The binder covered a mixed surface on a T9SS type A sorting domain-containing protein from Myroides sp. WP-1: a long, acid-rich stretch dotted with hydrophobic side chains, and neighboring loops that offered a tyrosine and exposed backbone. The binder itself was a nanobody of 121 residues.

Target sequence: MCLAYDLSGNYIGLKNCDAPLSSRSFAMDQFEADSDEEPTRELTLEEMKDFIKVYPNPTDGIFNVVFEEEIHGKIYKVEVFNPNGGLIRSKDLLPGESSTTFNISGYPVGIYILKFTLYTSDFININLIKK

Starting nanobody: QVQLVESGGGLVQAGGSLRLSCAASGYTYNIAAYGWFRQAPGKEREGVAAMIPVDDSTLYADSVKGRFTISRDKGKNTVYLQMDSLKPEDTATYYCAAADVVGERIKFQHWGQGTQVTVSS

Computed backbone of the complex, before any changes:
Amino acid sequence: MCLAYDLSGNYIGLKNCDAPLSSRSFAMDQFEADSDEEPTRELTLEEMKDFIKVYPNPTDGIFNVVFEEEIHGKIYKVEVFNPNGGLIRSKDLLPGESSTTFNISGYPVGIYILKFTLYTSDFININLIKK
Amino acid sequence: QVQLVESGGGLVQAGGSLRLSCAASGYTYNIAAYGWFRQAPGKEREGVAAMIPVDDSTLYADSVKGRFTISRDKGKNTVYLQMDSLKPEDTATYYCAAADVVGERIKFQHWGQGTQVTVSS
């Protein structure tokens, strides 16, 4: 059994863990046809990278990832890969999350890759130097 | 700007099937969700189906669950609505829509012009 949350992040019960691959569950009443929100800025993938702040870089093992407003709601998950391409950390982001913290202090010195997956399945990579 | 163009509407007898297509162009990697909405004369626009491209998760209105299927062709940036076991109550203008973000709610900012579906008894 897994914890279930609505789009606002409110706990709504338990669900069967063999359902969708996403950690999120949606209900049809959360879709709105008449939005008064303006479209977001059209950004290239390279421009989106400028709105992801990773610090400190280089890091001694603890680092922050901050998403600036321009890309809020566009990033689905963040993964950390070691220099050999092995996945060592993974975080599914809640829709309202604008920042997260990782700790890789116990891992070897090297260049790590942060992979940011968009809701479109496209992704952005940022190098992180672990010292 | 994202542009959405629907096609595949038409006249069909009750019990029949139609497949609607929605071709997306522009900055499509900025799209976080797709949806199909419909509006019958004199009624408010209502959500029919939605999907999240990253994991292909789907949602359906209760009135169409089990009869309609939303799907996507990533290579063509095309979203489909397969409509089976059609009823006269399904008669409406069908709109493809896209949302730039997934927040507390999914708010659709981009809309196609619509395609007419008419189901005769």
């Amino acid at each position: 059994m897994c914890l279930a949350y609505d789009l606002s992040g409110n706990y709504i019960g338990l669900k069967n863990c063999d359902a969708p691959l996403s950690s999120r569950s949606f209900a049809m009443d959360q879709f709105e046809a008449d939005s008064d929100e303006e479209p977001t800025r059209e950004l290239t993938l390279e421009e989106m990278k400028d709105f992801i702040k990773v610090y400190p870089n280089p890091t001694d093992g603890i680092f922050n990832v901050v998403f600036e407003e321009e890309i809020h709601g566009k990033i689905y998950k963040v993964e950390v890969f070691n220099p050999n391409g092995g996945l060592i950390r993974s975080k599914d982001l809640l829709p309202g999350e604008s920042s997260t913290t990782f700790n890789i202090s116990g891992y070897p010195v090297g260049i790590y890759i942060l992979k940011f997956t968009l809701y479109t399945s496209d992704f952005i990579n940022i190098n992180l130097i672990k010292k | 700007q994202v542009q959405l163009v629907e096609s595949g509407g038409g006249l069909v007898q009750a019990g029949g099937s139609l497949r609607l297509s929605c071709a997306a162009s522009g900055y499509t990697y900025n799209i976080a969700a797709y949806g199909w909405f419909r509006q019958a004369p004199g009624k408010e626009r209502e959500g029919v189906a939605a999907m999240i491209p990253v994991d292909d998760s789907t949602l359906y209105a209760d009135s169409v669950k089990g009869r309609f299927t939303i799907s996507r062709d990533k290579g063509k940036n095309t979203v489909y609505l397969q409509m089976d076991s059609l009823k006269p109550e399904d008669t409406a203008t069908y709109y493809c829509a896209a949302a730039d973000v997934v927040g507390e709610r999914i708010k659709f900012q981009h809309w196609g012009q619509g395609t007419q579906v008419t189901v005769s008894s």

All structures and binding effects here were computed predictions, not measurements. A script chose the mutations, all in the binder, and applied them to the running best. Numbering is sequential along each chain, with no antibody scheme.

## Design 1: p.Ile52Leu + p.Gly103Met

In CDR2, Ile52 rested on target Phe26 and Tyr119, while Gly103 in CDR3 only grazed target Arg24 and Pro95. With both mutations applied, predicted binding was enhanced, and this became the running best.

The pose shifted. Leu52 had no steady partner, but Met103 lay against target His72 and Gly96. Methionine may have reached surface that glycine could not, although neither mutation was tried alone.

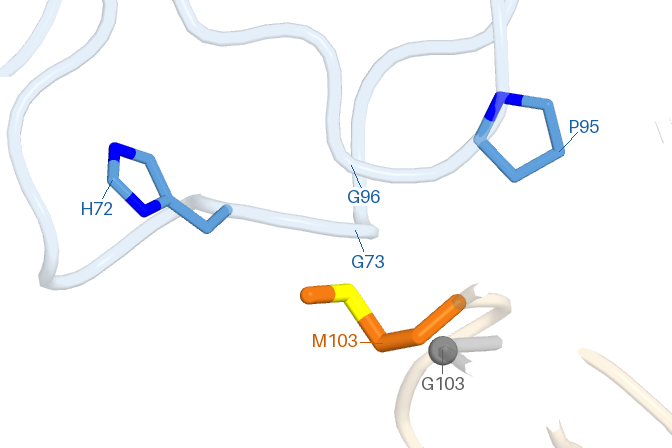
The p.Gly103Met site, with the old residue gray, the new side chain orange, and target His72, Gly73, Pro95 and Gly96 blue. Dashes in these pictures mark polar contacts in a single prediction; a bond that most other predictions lack is treated as absent in the text.

## Design 2: p.Leu52Ser + p.Val101Thr

Binder Leu52 lacked a lasting contact, and Val101 in CDR3 leaned on target Gly73 and Lys74. The computed verdict on making both polar was a large loss, and the pair was dropped.

No reliable pose emerged, so contacts could not explain the loss or assign it to either mutation.

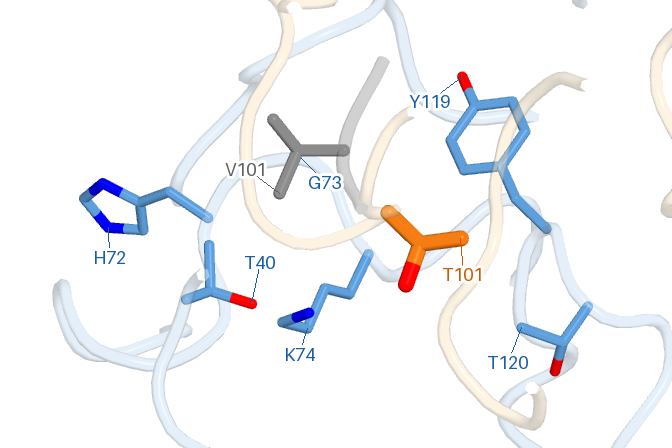
The p.Val101Thr site, laid onto the earlier pose, near target Thr40, Gly73, Lys74 and Tyr119.

## Design 3: p.Phe108Ile

Phe108 in CDR3 only brushed target Phe31, Glu32, Ser35 and Glu37. When isoleucine was introduced there, modelled binding weakened, and the running best stood.

The binder could not be placed with confidence. The aromatic ring perhaps mattered more than its light contacts suggested.

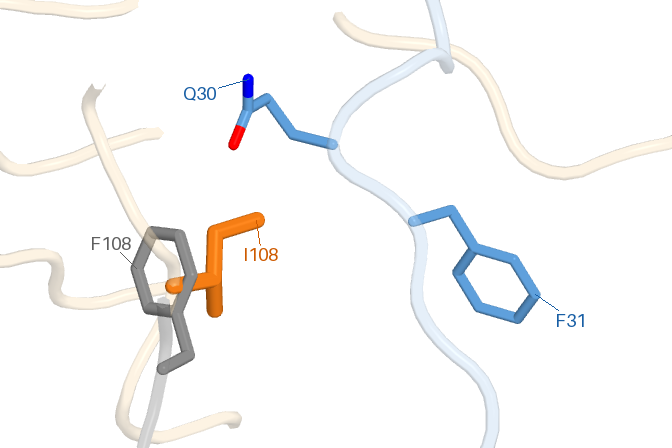
The p.Phe108Ile site beside target Gln30 and Phe31.

## Design 4: p.Ala50Tyr

Ala50 in CDR2 touched target Phe31. Tyrosine left the binder's predicted hold tighter and was carried forward.

Tyr50 reached target Met28 as well as Phe31, and binder Leu52 now settled against target Phe26 and Phe31. The larger ring probably filled out this hydrophobic patch better than a methyl group.

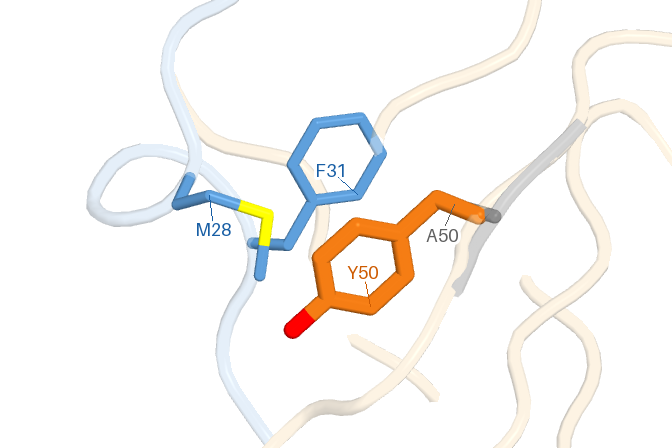
The p.Ala50Tyr site with target Met28 and Phe31.

## Design 5: p.Val102Leu + p.His110Ile

In CDR3, Val102 sat against target Phe26 and Tyr119 and shared a backbone hydrogen bond with target Gly73. Binder His110 rested on target Pro39. With the pair applied, expected binding was sharply reduced, and neither was kept.

The prediction gave no dependable pose, and this design alone could not separate the two effects.

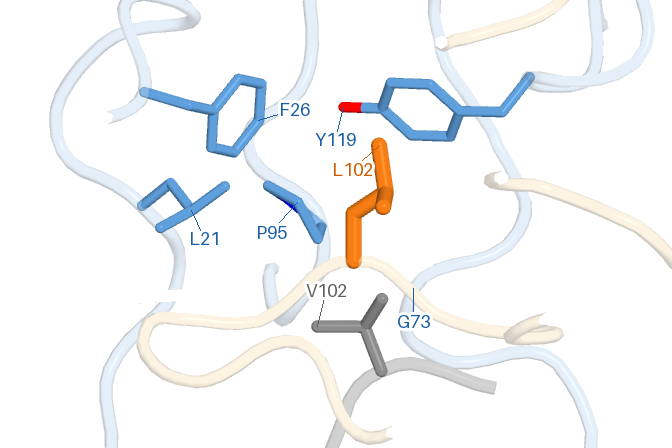
The p.Val102Leu site among target Leu21, Phe26, Gly73, Pro95 and Tyr119.

## Design 6: p.Tyr27Asn

Tyr27 in CDR1 lay across target Glu42 and Leu43, hydrogen bonding to the latter's backbone. The predicted verdict on asparagine was neutral, so tyrosine stayed.

Asn27 touched target Glu42 and hydrogen bonded to it. That polar contact may have made up for the missing ring.

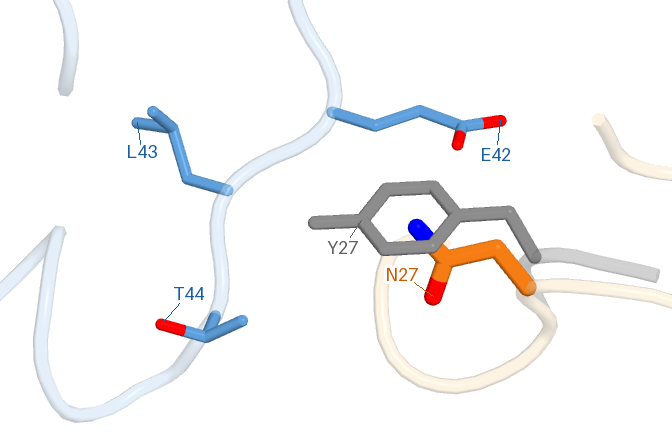
The p.Tyr27Asn site with target Glu42, Leu43 and Thr44.

## Design 7: p.Val102Leu

This time binder Val102, lodged against target Phe26 and Tyr119 and backbone-bonded to Gly73, changed alone. When leucine entered the running best, computed binding was greatly weakened, and the mutation was discarded.

Again no trustworthy pose appeared. Leucine was enough for a large loss without p.His110Ile. Its longer side chain plausibly crowded the target's aromatic rings and strained the adjacent backbone bond.

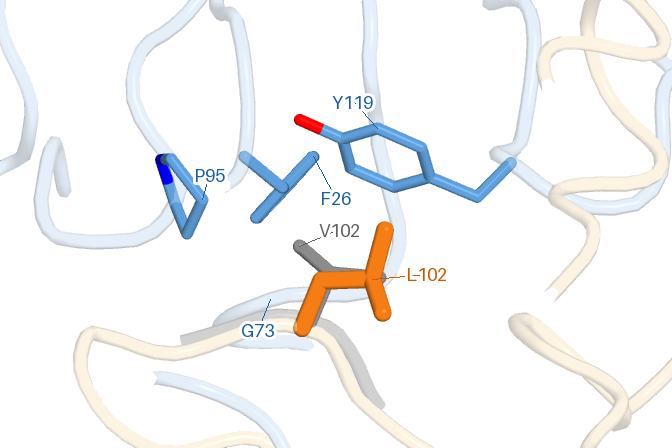
The p.Val102Leu site with target Phe26, Gly73, Pro95 and Tyr119.

## Design 8: p.Tyr27Asn + p.Glu104Thr

Binder Tyr27 contacted target Glu42 and Leu43, while Glu104 in CDR3 hydrogen bonded through its backbone to target Gln30. The mutations left the modelled hold about as it was and were not adopted.

Asn27 again bonded to target Glu42, and Thr104 preserved the link to target Gln30. A bond made by the backbone can survive a side-chain swap, which likely explained the tolerance.

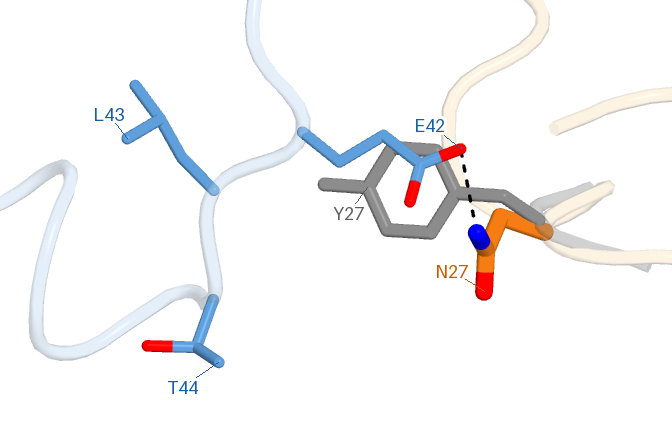
The p.Tyr27Asn site in this double mutant, beside target Glu42, Leu43 and Thr44.

## Design 9: p.Leu52Ile + p.Asp100Leu

Binder Leu52 now touched target Phe26, Phe31 and Tyr119. Asp100 in CDR3 hydrogen bonded to the side chain and backbone of target Thr40. With both replaced, predicted binding was greatly enhanced, giving a new running best.

The restored Ile52 kept the same partners, while Leu100 traded hydrogen bonds for packing against target Thr40 and Glu42. Binder Val2 also engaged target Glu42, and binder Tyr27 moved over to target Thr44. Removing a negative charge beside this acidic stretch may have helped, but neither mutation was isolated.

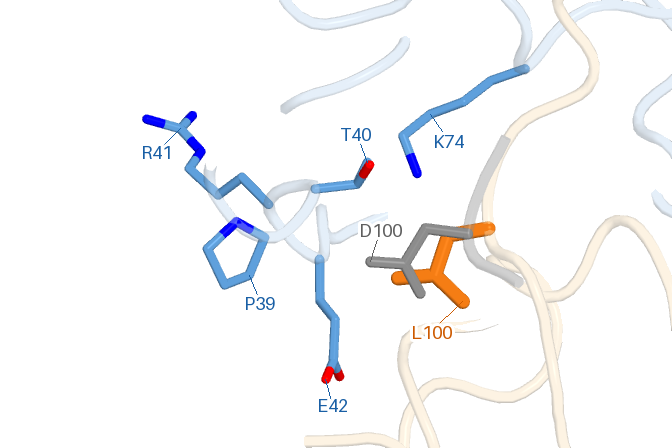
The p.Asp100Leu site near target Pro39, Thr40, Arg41, Glu42 and Lys74.

## Design 10: p.Phe108Ile

By now, binder Phe108 lay on target Phe31 and paired its backbone with those of target Glu32 and Asp34. The computed verdict on isoleucine was a large loss, and phenylalanine remained.

The pose was uncertain. Losing contact between the aromatic rings may have loosened the backbone pairing in this setting.

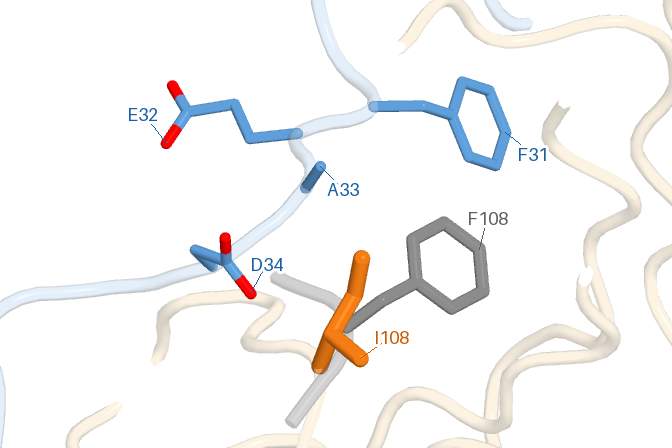
The p.Phe108Ile site, laid onto the earlier pose, with target Phe31, Glu32, Ala33 and Asp34.

## Design 11: p.Asp55Asn + p.Phe108Ile

Asp55 in CDR2 skimmed target Ser23 and Tyr76, while binder Phe108 engaged target Phe31, Glu32 and Asp34. When both mutations were introduced, expected binding fell steeply, and the running best was unchanged.

No convincing placement was found. The result resembled that of p.Phe108Ile alone, so removing the charge apparently offered no rescue.

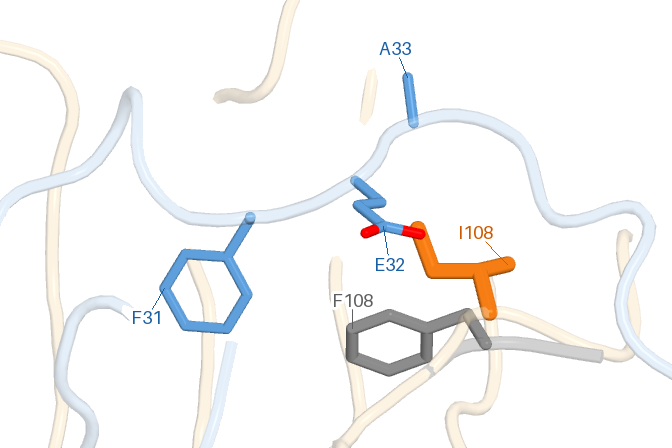
The p.Phe108Ile site alongside target Phe31, Glu32 and Ala33.

## Design 12: p.Gln109Asp

Gln109 in CDR3 touched target Pro39 and hydrogen bonded to the backbone of target Thr40. Aspartate left the predicted hold much the same and was not retained.

Asp109 kept those contacts and added a bond to the side chain of target Thr40, but sat near the like charge of target Asp34. Bonding and repulsion may have cancelled out.

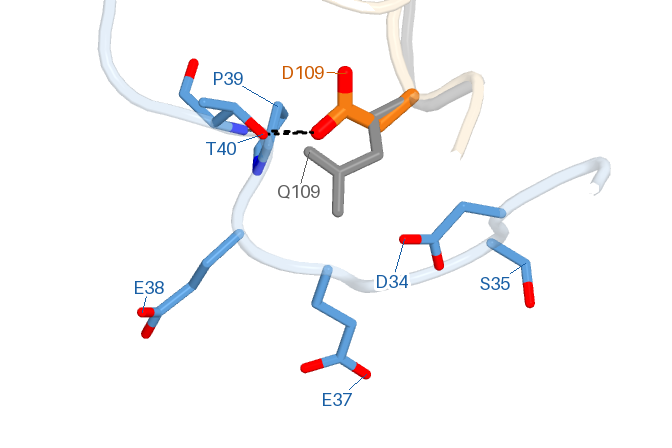
The p.Gln109Asp site near target Asp34, Glu37, Pro39 and Thr40.

## Design 13: p.Tyr29Asn + p.Ile31Phe

In CDR1, Tyr29 nestled among target Thr44, Leu45, Met48 and Asp122, while Ile31 scarcely reached target Tyr119 and Thr120. With these mutations applied, modelled binding was strongly reduced, and both were dropped.

Asn29 abandoned the tyrosine's partners for target Glu42 and Leu43, and binder Gln1 and Val2 lost their grip on target Glu42. Phe31 of the binder remained marginal. Lost tyrosine packing seemed the likelier cause, though the pair was never separated.

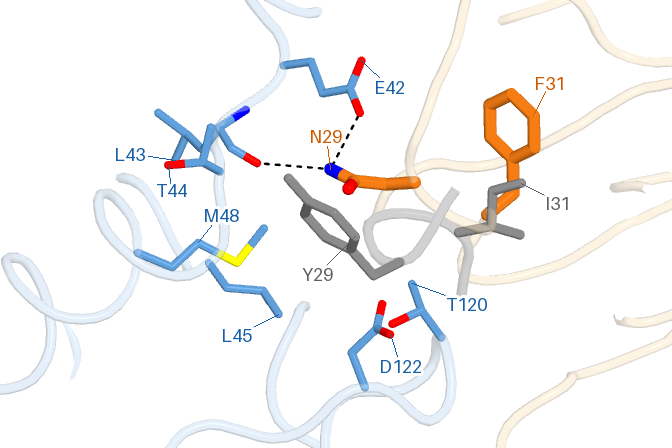
The p.Tyr29Asn + p.Ile31Phe sites with target Glu42, Thr44, Leu45, Met48, Thr120 and Asp122.

## Design 14: p.Val101Thr + p.Phe108Ile

Binder Val101 rested on target Gly73 and Lys74, and binder Phe108 on target Phe31, with backbone bonds to Glu32 and Asp34. The predicted verdict was neutral, and the running best stood.

Thr101 added contact with target Thr40. Ile108 kept the backbone bond to target Glu32 and leaned on that residue and Ala33. Threonine apparently offset an otherwise costly mutation, but the contacts did not clearly explain how.

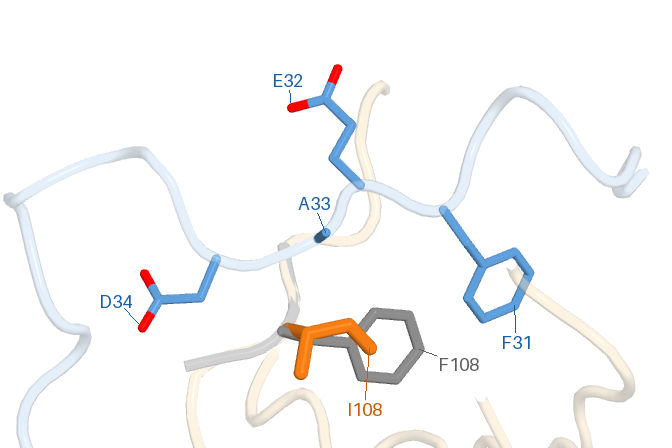
The p.Phe108Ile site with target Phe31, Glu32, Ala33 and Asp34.

## Design 15: p.Asp55Asn

Binder Asp55 made only glancing contact with target Ser23 and Tyr76. When asparagine was introduced alone, computed binding was essentially unchanged, and the mutation was not kept.

Asn55 just grazed target Tyr76, suggesting a peripheral position where charge mattered little.

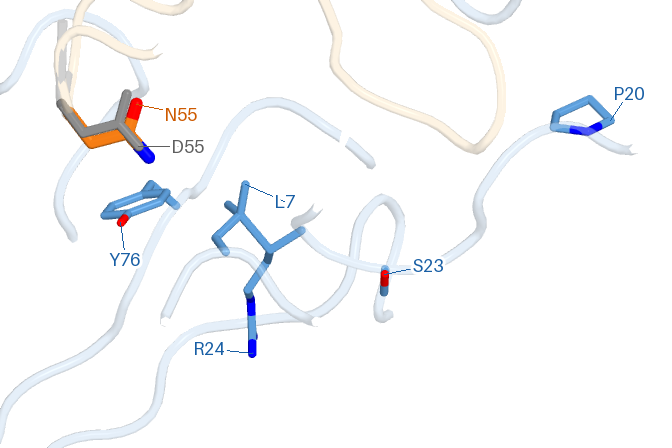
The p.Asp55Asn site near target Ser23, Arg24 and Tyr76.

## The overall best

Design 9 finished best, with far better predicted binding than the start and a confidently modelled interface. It carried p.Ala50Tyr + p.Asp100Leu + p.Gly103Met, position 52 having returned to isoleucine.

Final nanobody: QVQLVESGGGLVQAGGSLRLSCAASGYTYNIAAYGWFRQAPGKEREGVAYMIPVDDSTLYADSVKGRFTISRDKGKNTVYLQMDSLKPEDTATYYCAAALVVMERIKFQHWGQGTQVTVSS

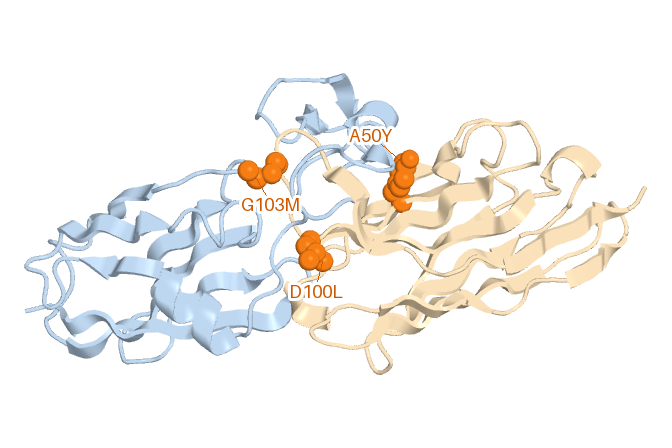
The final complex, with the target pale blue, the binder pale orange and side chains differing from the start as orange spheres.

## What this target wants

The predictions favored hydrophobic cover over target Phe26, Met28, Phe31 and Tyr119, supplied by an aromatic residue at binder position 50, an aliphatic one at 52 and a compact valine at 102. They also favored leucine at 100 and methionine at 103, each tested only alongside a change at 52. Binder Ile106 and Phe108 paired with the target's backbone, while binder Arg105 and Lys107, never varied, formed salt bridges with target Glu32 and Glu37.

Binder positions 27, 55, 104 and 109 tolerated the polar replacements tried. The predictions argued against leucine at 102, against isoleucine at 108 unless Thr101 accompanied it, and against p.Leu52Ser + p.Val101Thr. They also disfavored p.Tyr29Asn + p.Ile31Phe, suggesting that binder position 29 should keep an aromatic ring against target Leu45 and Met48.